Engineer: A phenylalanine stands out at this site, among the largely nonpolar helices of a STAS/SEC14 domain-containing protein from Bacteroidota.

The target is: MKNNLLYKIKKDSKGDYLYIKSDDIITLESKINLLESFKNNKALPRNLRIFDSAGSSKLSFTLSGVRELMKKATEVTEEFDSIKYAIILNTALYVAYVIFAETITANSKFSIKVFSTLKAAKIWLEK

Our starting nanobody is: QVQLQESGGGLVQPGGSLRLSCAASGTTLSDLGLGWYRQAPGKERELVASIISGGITDYAESVEGRFTISRDNVKNTLYLQMNSLKPEDTAMYYCRDLVTKSWGQGTQVTVSS

A model of the two together, with the target as the first chain:
């Protein structure tokens, strides 16, 4: 099992959530693989909450890659009641990528938001 | 509050061109993300073009190669150049600041022979 390579399961007052410490360079393949790992995974909560600590990581893919990734995310989310994905990012270009991702998924059960602080991200995830 | 005003719509024949403008007042258009949406009668608004930080653009498949989004930071204005227009492009067109979530009032584009 590749749990240690993709995410760790942590607990808070609302139950289980996934913690991801993203690599210095985030590839499209790595995020597709993460989403694929959610398929048919009955151990995950049906209201899945994800905290991704990316910080100053670089995204090695284009805006069309973001569109492809969000299409996959919404498809995978059909098995869930909801998925909330909070990401910590500091680089303005990649913040813009997440704003685009939020825009194109606005009407789906998959929600993604970017934050600059851990506190703000956790508050959003606990709503 | 950002106030957005679209202009440049009108009636045009298939194959024609129009250039839409979106002027902002009260504040500067966001650098991180801007978009053009359209809404045909009875349909939901759809994103057709976006431009984000660094001048990176994205287009819906239905308009790629025909529409070009651009911005002029000096004039605080967002543009949509629409070429090779088809009857299917008939819609109300809206600009949007993707950061503030502000909408314009819209401009009608009608493509009819």
């Amino acid at each position: 099992m590749k749990n240690n390579l993709l995410y760790k399961i942590k607990k808070d007052s609302k139950g289980d959530y996934l913690y991801i410490k993203s690599d210095d360079i985030i590839t499209l393949e790595s995020k597709i693989n993460l989403l694929e790992s959610f398929k048919n995974n009955k151990a995950l909560p049906r209201n899945l909450r994800i905290f991704d600590s990316a910080g100053s990581s670089k995204l090695s893919f284009t805006l069309s890659g973001v569109r492809e990734l969000m299409k996959k995310a919404t498809e995978v989310t059909e098995e869930f009641d909801s998925i909330k994905y909070a990401i910590i990012l500091n680089t303005a270009l990649y913040v813009a990528y997440v704003i685009f991702a939020e825009t194109i998924t606005a009407n789906s059960k998959f929600s993604i938001k970017v934050f600059s602080t851990l506190k703000a991200a956790k508050i959003w995830l606990e709503k | 509050q950002v106030q957005l005003q679209e202009s440049g719509g009108g009636l045009v024949q298939p194959g024609g061109s129009l250039r839409l403008s979106c002027a902002a007042s009260g504040t500067t258009l966001s650098d991180l993300g801007l978009g053009w949406y359209r809404q045909a009668p009875g349909k939901e608004r759809e994103l057709v073009a976006s431009i984000i930080s660094g001048g990176i653009t994205d287009y819906a498949e239905s308009v790629e190669g025909r529409f070009t989004i651009s911005r002029d930071n000096v004039k605080n204005t967002l543009y949509l150049q629409m070429n090779s227009l088809k009857p299917e492009d008939t819609a109300m067109y809206y600009c949007r600041d993707l950061v503030t979530k502000s909408w314009g009032q819209g401009t009608q584009v009608t493509v009819s022979s």

What holds them together?

Analyst: That residue, the target's Phe100, meets the binder's Ser50 and Asp58 in CDR2, numbering each chain sequentially. CDR1 and CDR3 reach neighboring helical residues. All structures and binding outcomes here come from computation, and none is backed by experiment.

Engineer: The first round replaces two binder residues, Leu32Arg/Ser53Gly. Leu32 rests on the target's Ala96 and Ile99, while Ser53 grazes its Leu93 and Ala96. What happens?

Analyst: The pair is predicted to destabilize the complex greatly, leaving no reliable pose. Arginine's charge may suit that nonpolar patch poorly, though glycine could also loosen CDR2.

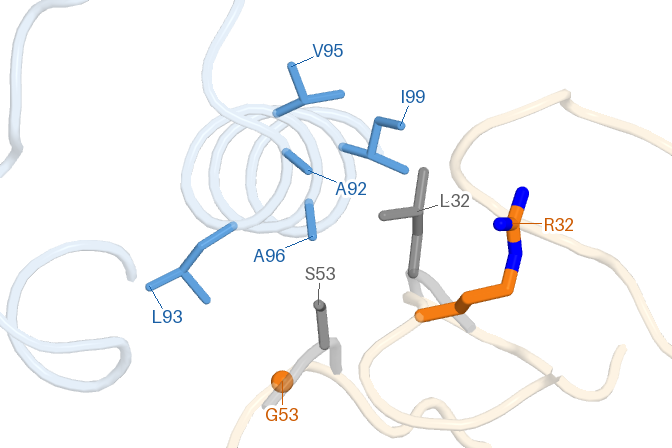
Leu32Arg/Ser53Gly near the target's Leu93, Ala96 and Ile99, with old side chains gray, new ones orange and target residues blue. The close-ups each come from a single predicted structure, whose polar contacts are dashed; some don't hold up in repeat predictions, and the text doesn't count them.

Engineer: Next is Leu32Ile/Ser53Pro/Ile56Leu/Val99Lys. Besides the same two positions, it changes Ile56, which lies against the target's Leu63, and Val99, which brushes its Ile99.

Analyst: A large destabilization is predicted, and the binder's placement is uncertain. Proline might distort CDR2, but four simultaneous replacements obscure the cause.

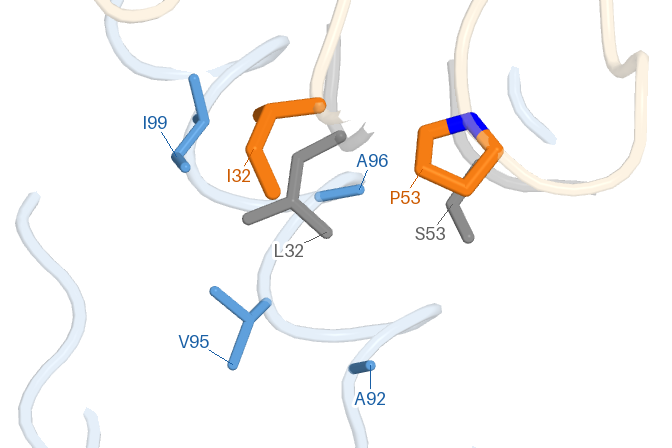
Leu32Ile/Ser53Pro beside the target's Ala92, Val95, Ala96 and Ile99.

Engineer: What about Leu32Val/Val99Ala? Both original side chains reach the target's Ile99, and Leu32 also meets its Ala96.

Analyst: This is predicted to destabilize the complex. No dependable contacts emerge, but both side chains shrink, so they may leave that nonpolar surface less covered.

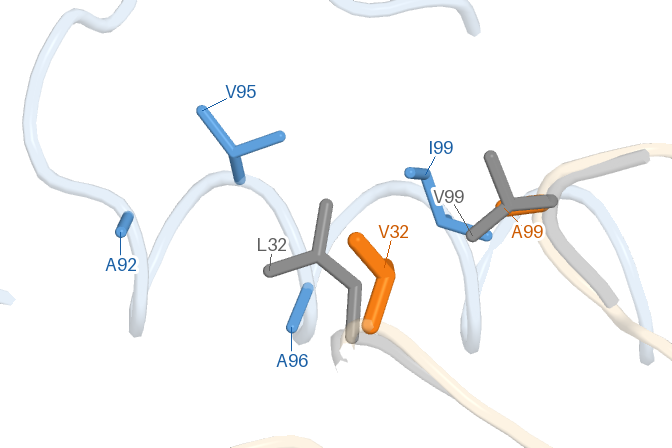
Leu32Val/Val99Ala with the target's Val95, Ala96 and Ile99.

Engineer: Leu32Asn/Gly33Ile changes the leucine on the target's Ala96 and Ile99 again, plus a glycine with no lasting contact.

Analyst: The complex is predicted to be less stable, with no settled arrangement. Asparagine puts a polar amide opposite hydrocarbon, and isoleucine may crowd the loop where glycine took little room.

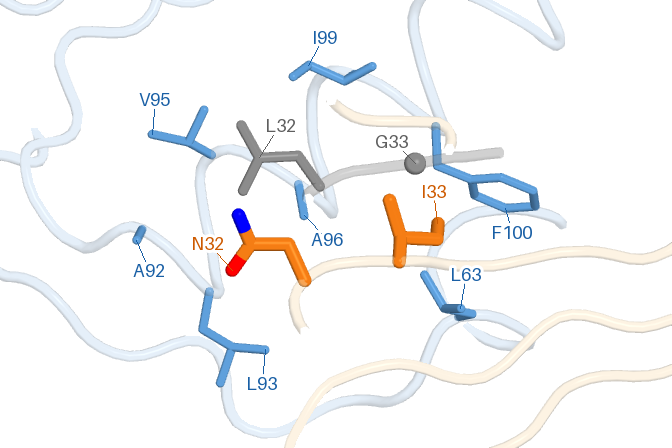
Leu32Asn/Gly33Ile near the target's Ala96, Ile99 and Phe100.

Engineer: Now Ser53Thr/Ile56Val/Asp58Ser/Val99Thr. Ser53 and Val99 touch the target lightly, and Ile56 meets its Leu63. Asp58 contacts its Leu63 and Phe100 and forms a salt bridge with its Arg67.

Analyst: These are predicted to destabilize the complex sharply. The pose is unresolved, but neutral serine cannot keep the salt bridge, which is one plausible cause among several.

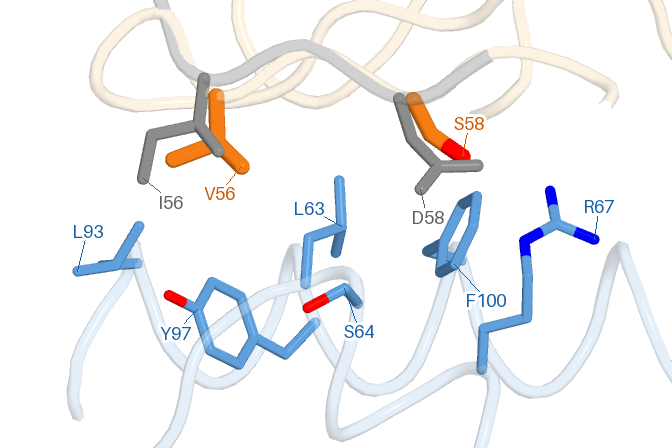
Asp58Ser/Ile56Val overlaid on the earlier pose, by the target's Leu63, Arg67 and Phe100.

Engineer: And Leu32Ile/Ile52Leu/Asp58Glu/Leu98Gln? Leu32 and Asp58 start as before. Ile52 sits against the target's Leu63, Ala96 and Tyr97, and Leu98 against its Thr103.

Analyst: The prediction is strong destabilization, without a trustworthy pose. Glutamate keeps the charge and both isoleucine-leucine swaps keep the size, so shape may matter, or glutamine's polarity at 98 may be costly.

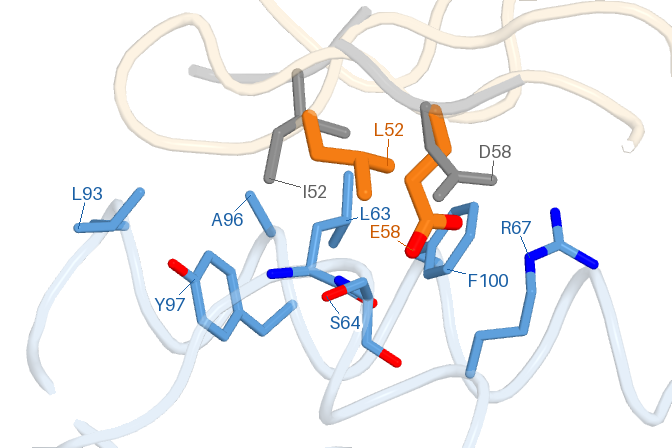
Ile52Leu/Asp58Glu placed on the earlier pose, near the target's Leu63, Arg67 and Tyr97.

Engineer: Ile52Leu/Leu98Val revisits two of those, the binder's contacts with the target's Leu63, Ala96 and Tyr97 and with its Thr103.

Analyst: It is predicted to destabilize the complex markedly, and the docking is unclear. Both residues stay hydrophobic, which suggests that this alone is insufficient. Leucine branches farther from the backbone than isoleucine, and valine has a shorter reach than leucine.

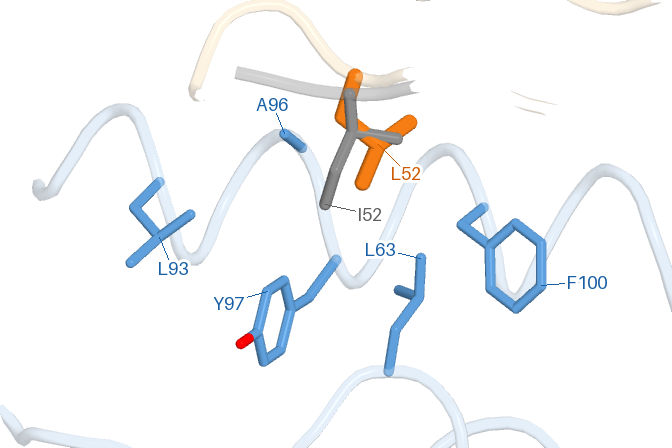
Ile52Leu superimposed on the earlier pose, among the target's Leu63, Ala96 and Tyr97.

Engineer: How does Ile56Phe/Lys101Asp fare? Ile56 leans on the target's Leu63, and Lys101 forms a salt bridge with its Glu102.

Analyst: Predicted stability drops steeply, with no convincing pose. Reversing the charge could turn attraction to the target's Glu102 into repulsion, although the ring at 56 may also fit badly.

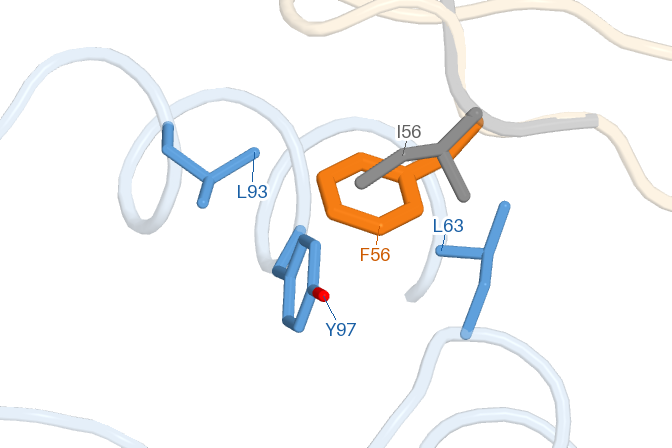
Ile56Phe on the earlier pose, beside the target's Leu63, Leu93 and Tyr97.

Engineer: Ile56Pro/Leu98Phe changes the residues touching the target's Leu63 and Thr103, respectively.

Analyst: Together they are predicted to destabilize the complex severely. There is no firm interface to inspect. Proline restricts the backbone and removes a hydrogen bond donor, so it may disturb CDR2, but the pair says little about phenylalanine alone.

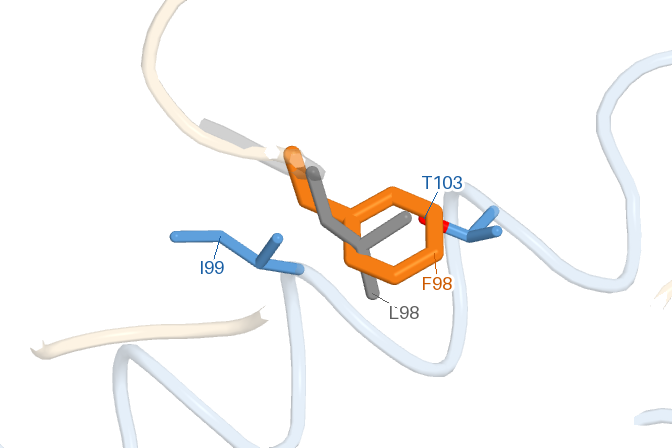
Leu98Phe overlaid on the earlier pose, near the target's Ile99 and Thr103.

Engineer: Then comes Ile56Leu/Val99Gln. Ile56 contacts the target's Leu63, and Val99 only skims its Ile99.

Analyst: This pair is predicted to stabilize the complex and becomes the best design so far. Leu56 keeps the target's Leu63 and adds its Tyr97, while Gln99 settles against its Ile99, perhaps through the side chain's methylene groups. Broader packing probably helps. Ile56Leu also appeared in the second round, so its companions evidently matter.

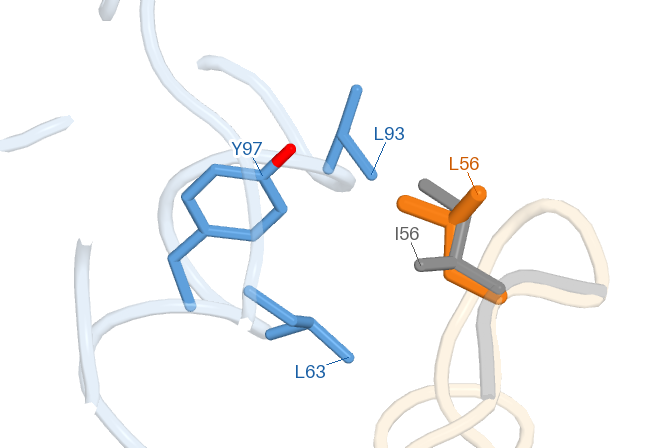
Ile56Leu with the target's Leu63, Leu93 and Tyr97.

Engineer: On that new background, consider Leu32Tyr/Ile52Leu/Ser53Ala/Leu98Lys. Leu32 meets the target's Ala96 and Ile99, Ile52 its Leu63, Ala96 and Tyr97, and Leu98 its Thr103. Ser53 brushes its Ala92, Leu93 and Ala96.

Analyst: A major destabilization is predicted, with the binding mode undetermined. Every variant containing Ile52Leu has fared badly, which makes it a suspect, though the new charge at 98 is another.

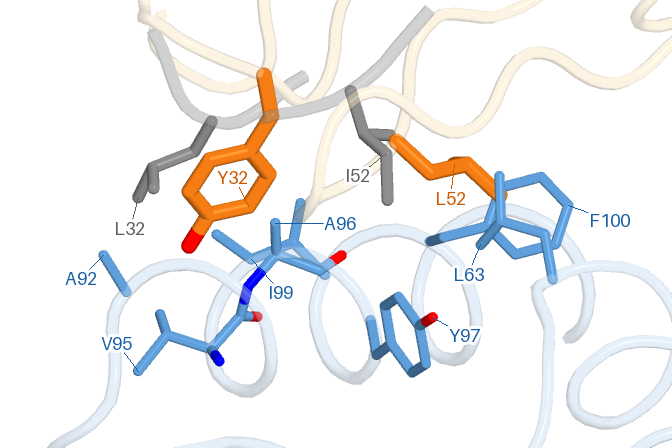
Ile52Leu/Leu32Tyr placed on the earlier pose, by the target's Leu63, Ala96, Tyr97 and Ile99.

Engineer: What of Leu32Trp/Ser50Gly? Leu32 covers the target's Ala96 and Ile99, and Ser50 lies against its Phe100.

Analyst: They are predicted to destabilize the complex heavily, and no clear pose results. Tryptophan may be too bulky here, or removing serine's side chain may leave a gap beside the target's ring.

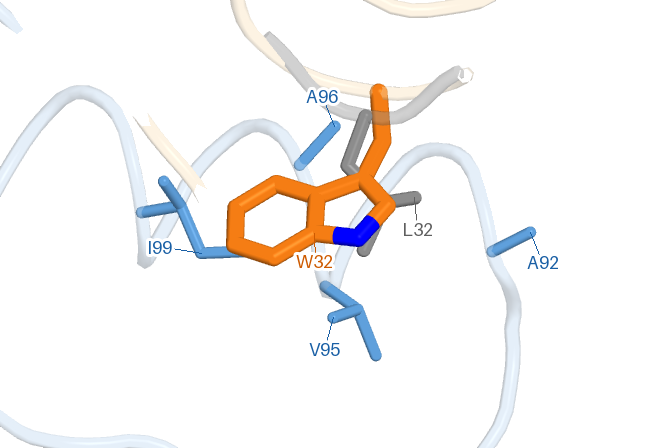
Leu32Trp superimposed on the earlier pose, near the target's Val95, Ala96 and Ile99.

Engineer: Leu32Phe/Thr57Gly alters that same leucine and a threonine that just reaches the target's Leu63.

Analyst: The complex is predicted to be far less stable, with no assured placement. The original contacts don't explain so large an effect. Glycine might make CDR2 too flexible, but its effect cannot be separated from the ring's.

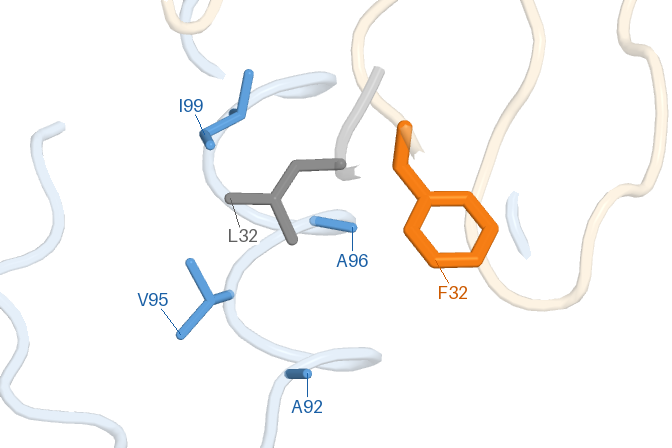
Leu32Phe on the earlier pose, beside the target's Ala92, Ala96 and Ile99.

Engineer: Next, Ser53Tyr/Leu98Phe. Ser53 lightly touches the target's Ala92, Leu93 and Ala96, and Leu98 rests on its Thr103.

Analyst: This is predicted to stabilize the complex greatly, making it the best design so far. Tyr53 presses against the target's Ala92 and Leu93, and Phe98 keeps its Thr103, although the binder's Gln99 loses its packing on the target's Ile99. The tyrosine probably covers surface that serine could scarcely reach, but either ring may contribute. Since Leu98Phe is tolerated here, proline looks the likelier problem in the ninth round.

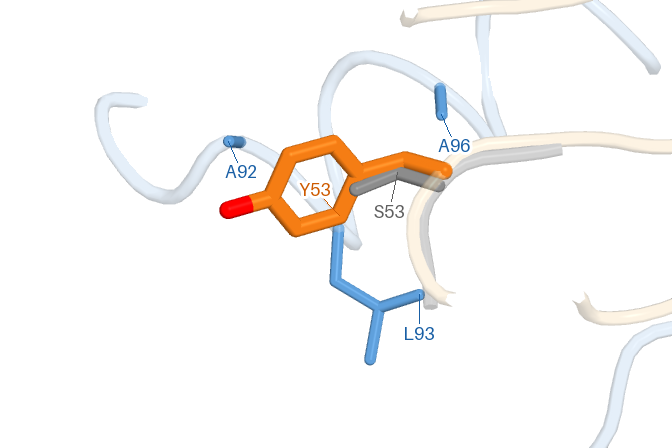
Ser53Tyr with the target's Ala92, Leu93 and Ala96.

Engineer: From there, Asp31Ile/Leu32Tyr/Gly33Ala/Leu34Gln changes a stretch of CDR1. Leu32 now contacts only the target's Ile99, and the other three have no persistent contact.

Analyst: The set is predicted to stabilize the complex further and takes over as the best design so far. Tyr32 spreads across the target's Ala92, Val95, Ala96 and Ile99. Ala33 grazes the target's Ile99, while Ile31 and Gln34 make no steady contact. Small alanines plausibly leave room for a ring along the helix. Yet Leu32Tyr was part of a much poorer variant in the eleventh round, so it may depend on its surroundings.

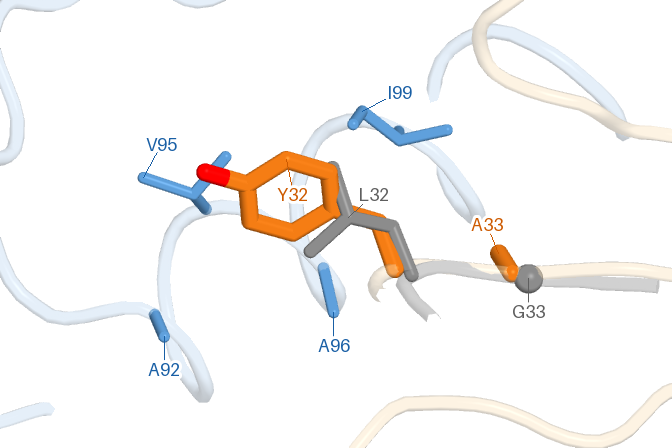
Leu32Tyr/Gly33Ala against the target's Ala92, Val95, Ala96 and Ile99.

Engineer: And Tyr32Gln/Ser50Gly/Ile52His/Leu56Ile? Tyr32 has those new contacts, Ser50 meets the target's Phe100, and Ile52 its Leu63, Ala96 and Tyr97. Leu56 now touches only its Tyr97.

Analyst: These are predicted to destabilize the complex substantially, and the pose becomes unreliable. Glutamine and histidine bring polar groups to two broad nonpolar contacts, a likely cost, though all four replacements could contribute.

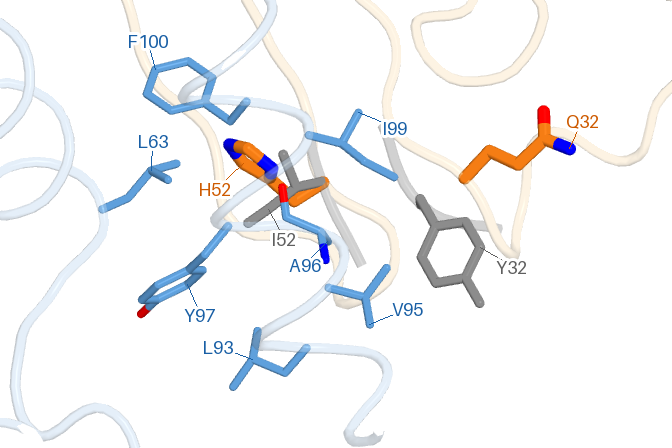
Ile52His/Tyr32Gln overlaid on the earlier pose, near the target's Leu63, Ala96, Tyr97 and Ile99.

Engineer: Which design comes out best overall?

Analyst: The one from the fifteenth round, carrying Asp31Ile/Leu32Tyr/Gly33Ala/Leu34Gln/Ser53Tyr/Ile56Leu/Leu98Phe/Val99Gln. It is predicted to form a far more stable complex than the start, with a confidently modelled interface.

Its sequence is: QVQLQESGGGLVQPGGSLRLSCAASGTTLSIYAQGWYRQAPGKERELVASIIYGGLTDYAESVEGRFTISRDNVKNTLYLQMNSLKPEDTAMYYCRDFQTKSWGQGTQVTVSS

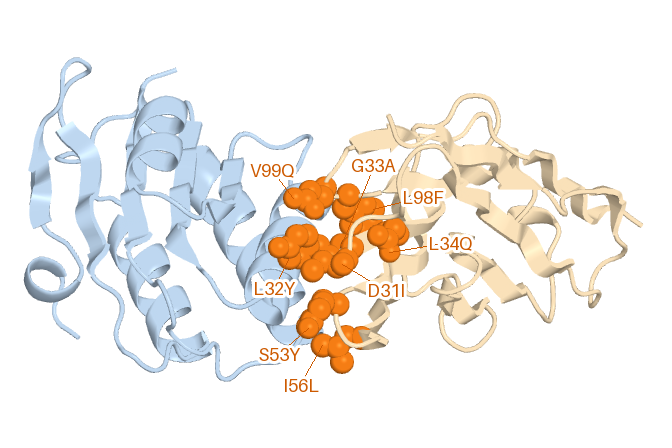
The whole final complex, with the target pale blue, the binder pale orange and side chains that differ from the start as orange spheres.

Engineer: So what does this target want from a binder?

Analyst: The predictions favor broad coverage of its nonpolar helical face. The binder's Tyr32 and Tyr53 supply rings over the target's Ala92, Leu93, Val95, Ala96 and Ile99. Branched hydrophobic residues suit the adjoining patch, with Ile52 on the target's Leu63, Ala96 and Tyr97, and Leu56 on its Tyr97. Small Ser50 lies against the target's Phe100. In CDR3, Phe98 covers the target's Thr103, and Gln99 again contacts its Ile99.

They also favor keeping two charges: the binder's Asp58 opposite the target's Arg67, and Lys101 opposite its Glu102, even though that lysine lies near the target's like-charged Lys113.

The predictions count against replacing the binder's Ile52, altering those salt bridges, putting glycine or proline into CDR2, or placing a small, charged or amide side chain at 32. No replacement is assessed alone, so these preferences are inferred from combinations, and a residue that accompanies a loss in one setting can belong to a gain in another.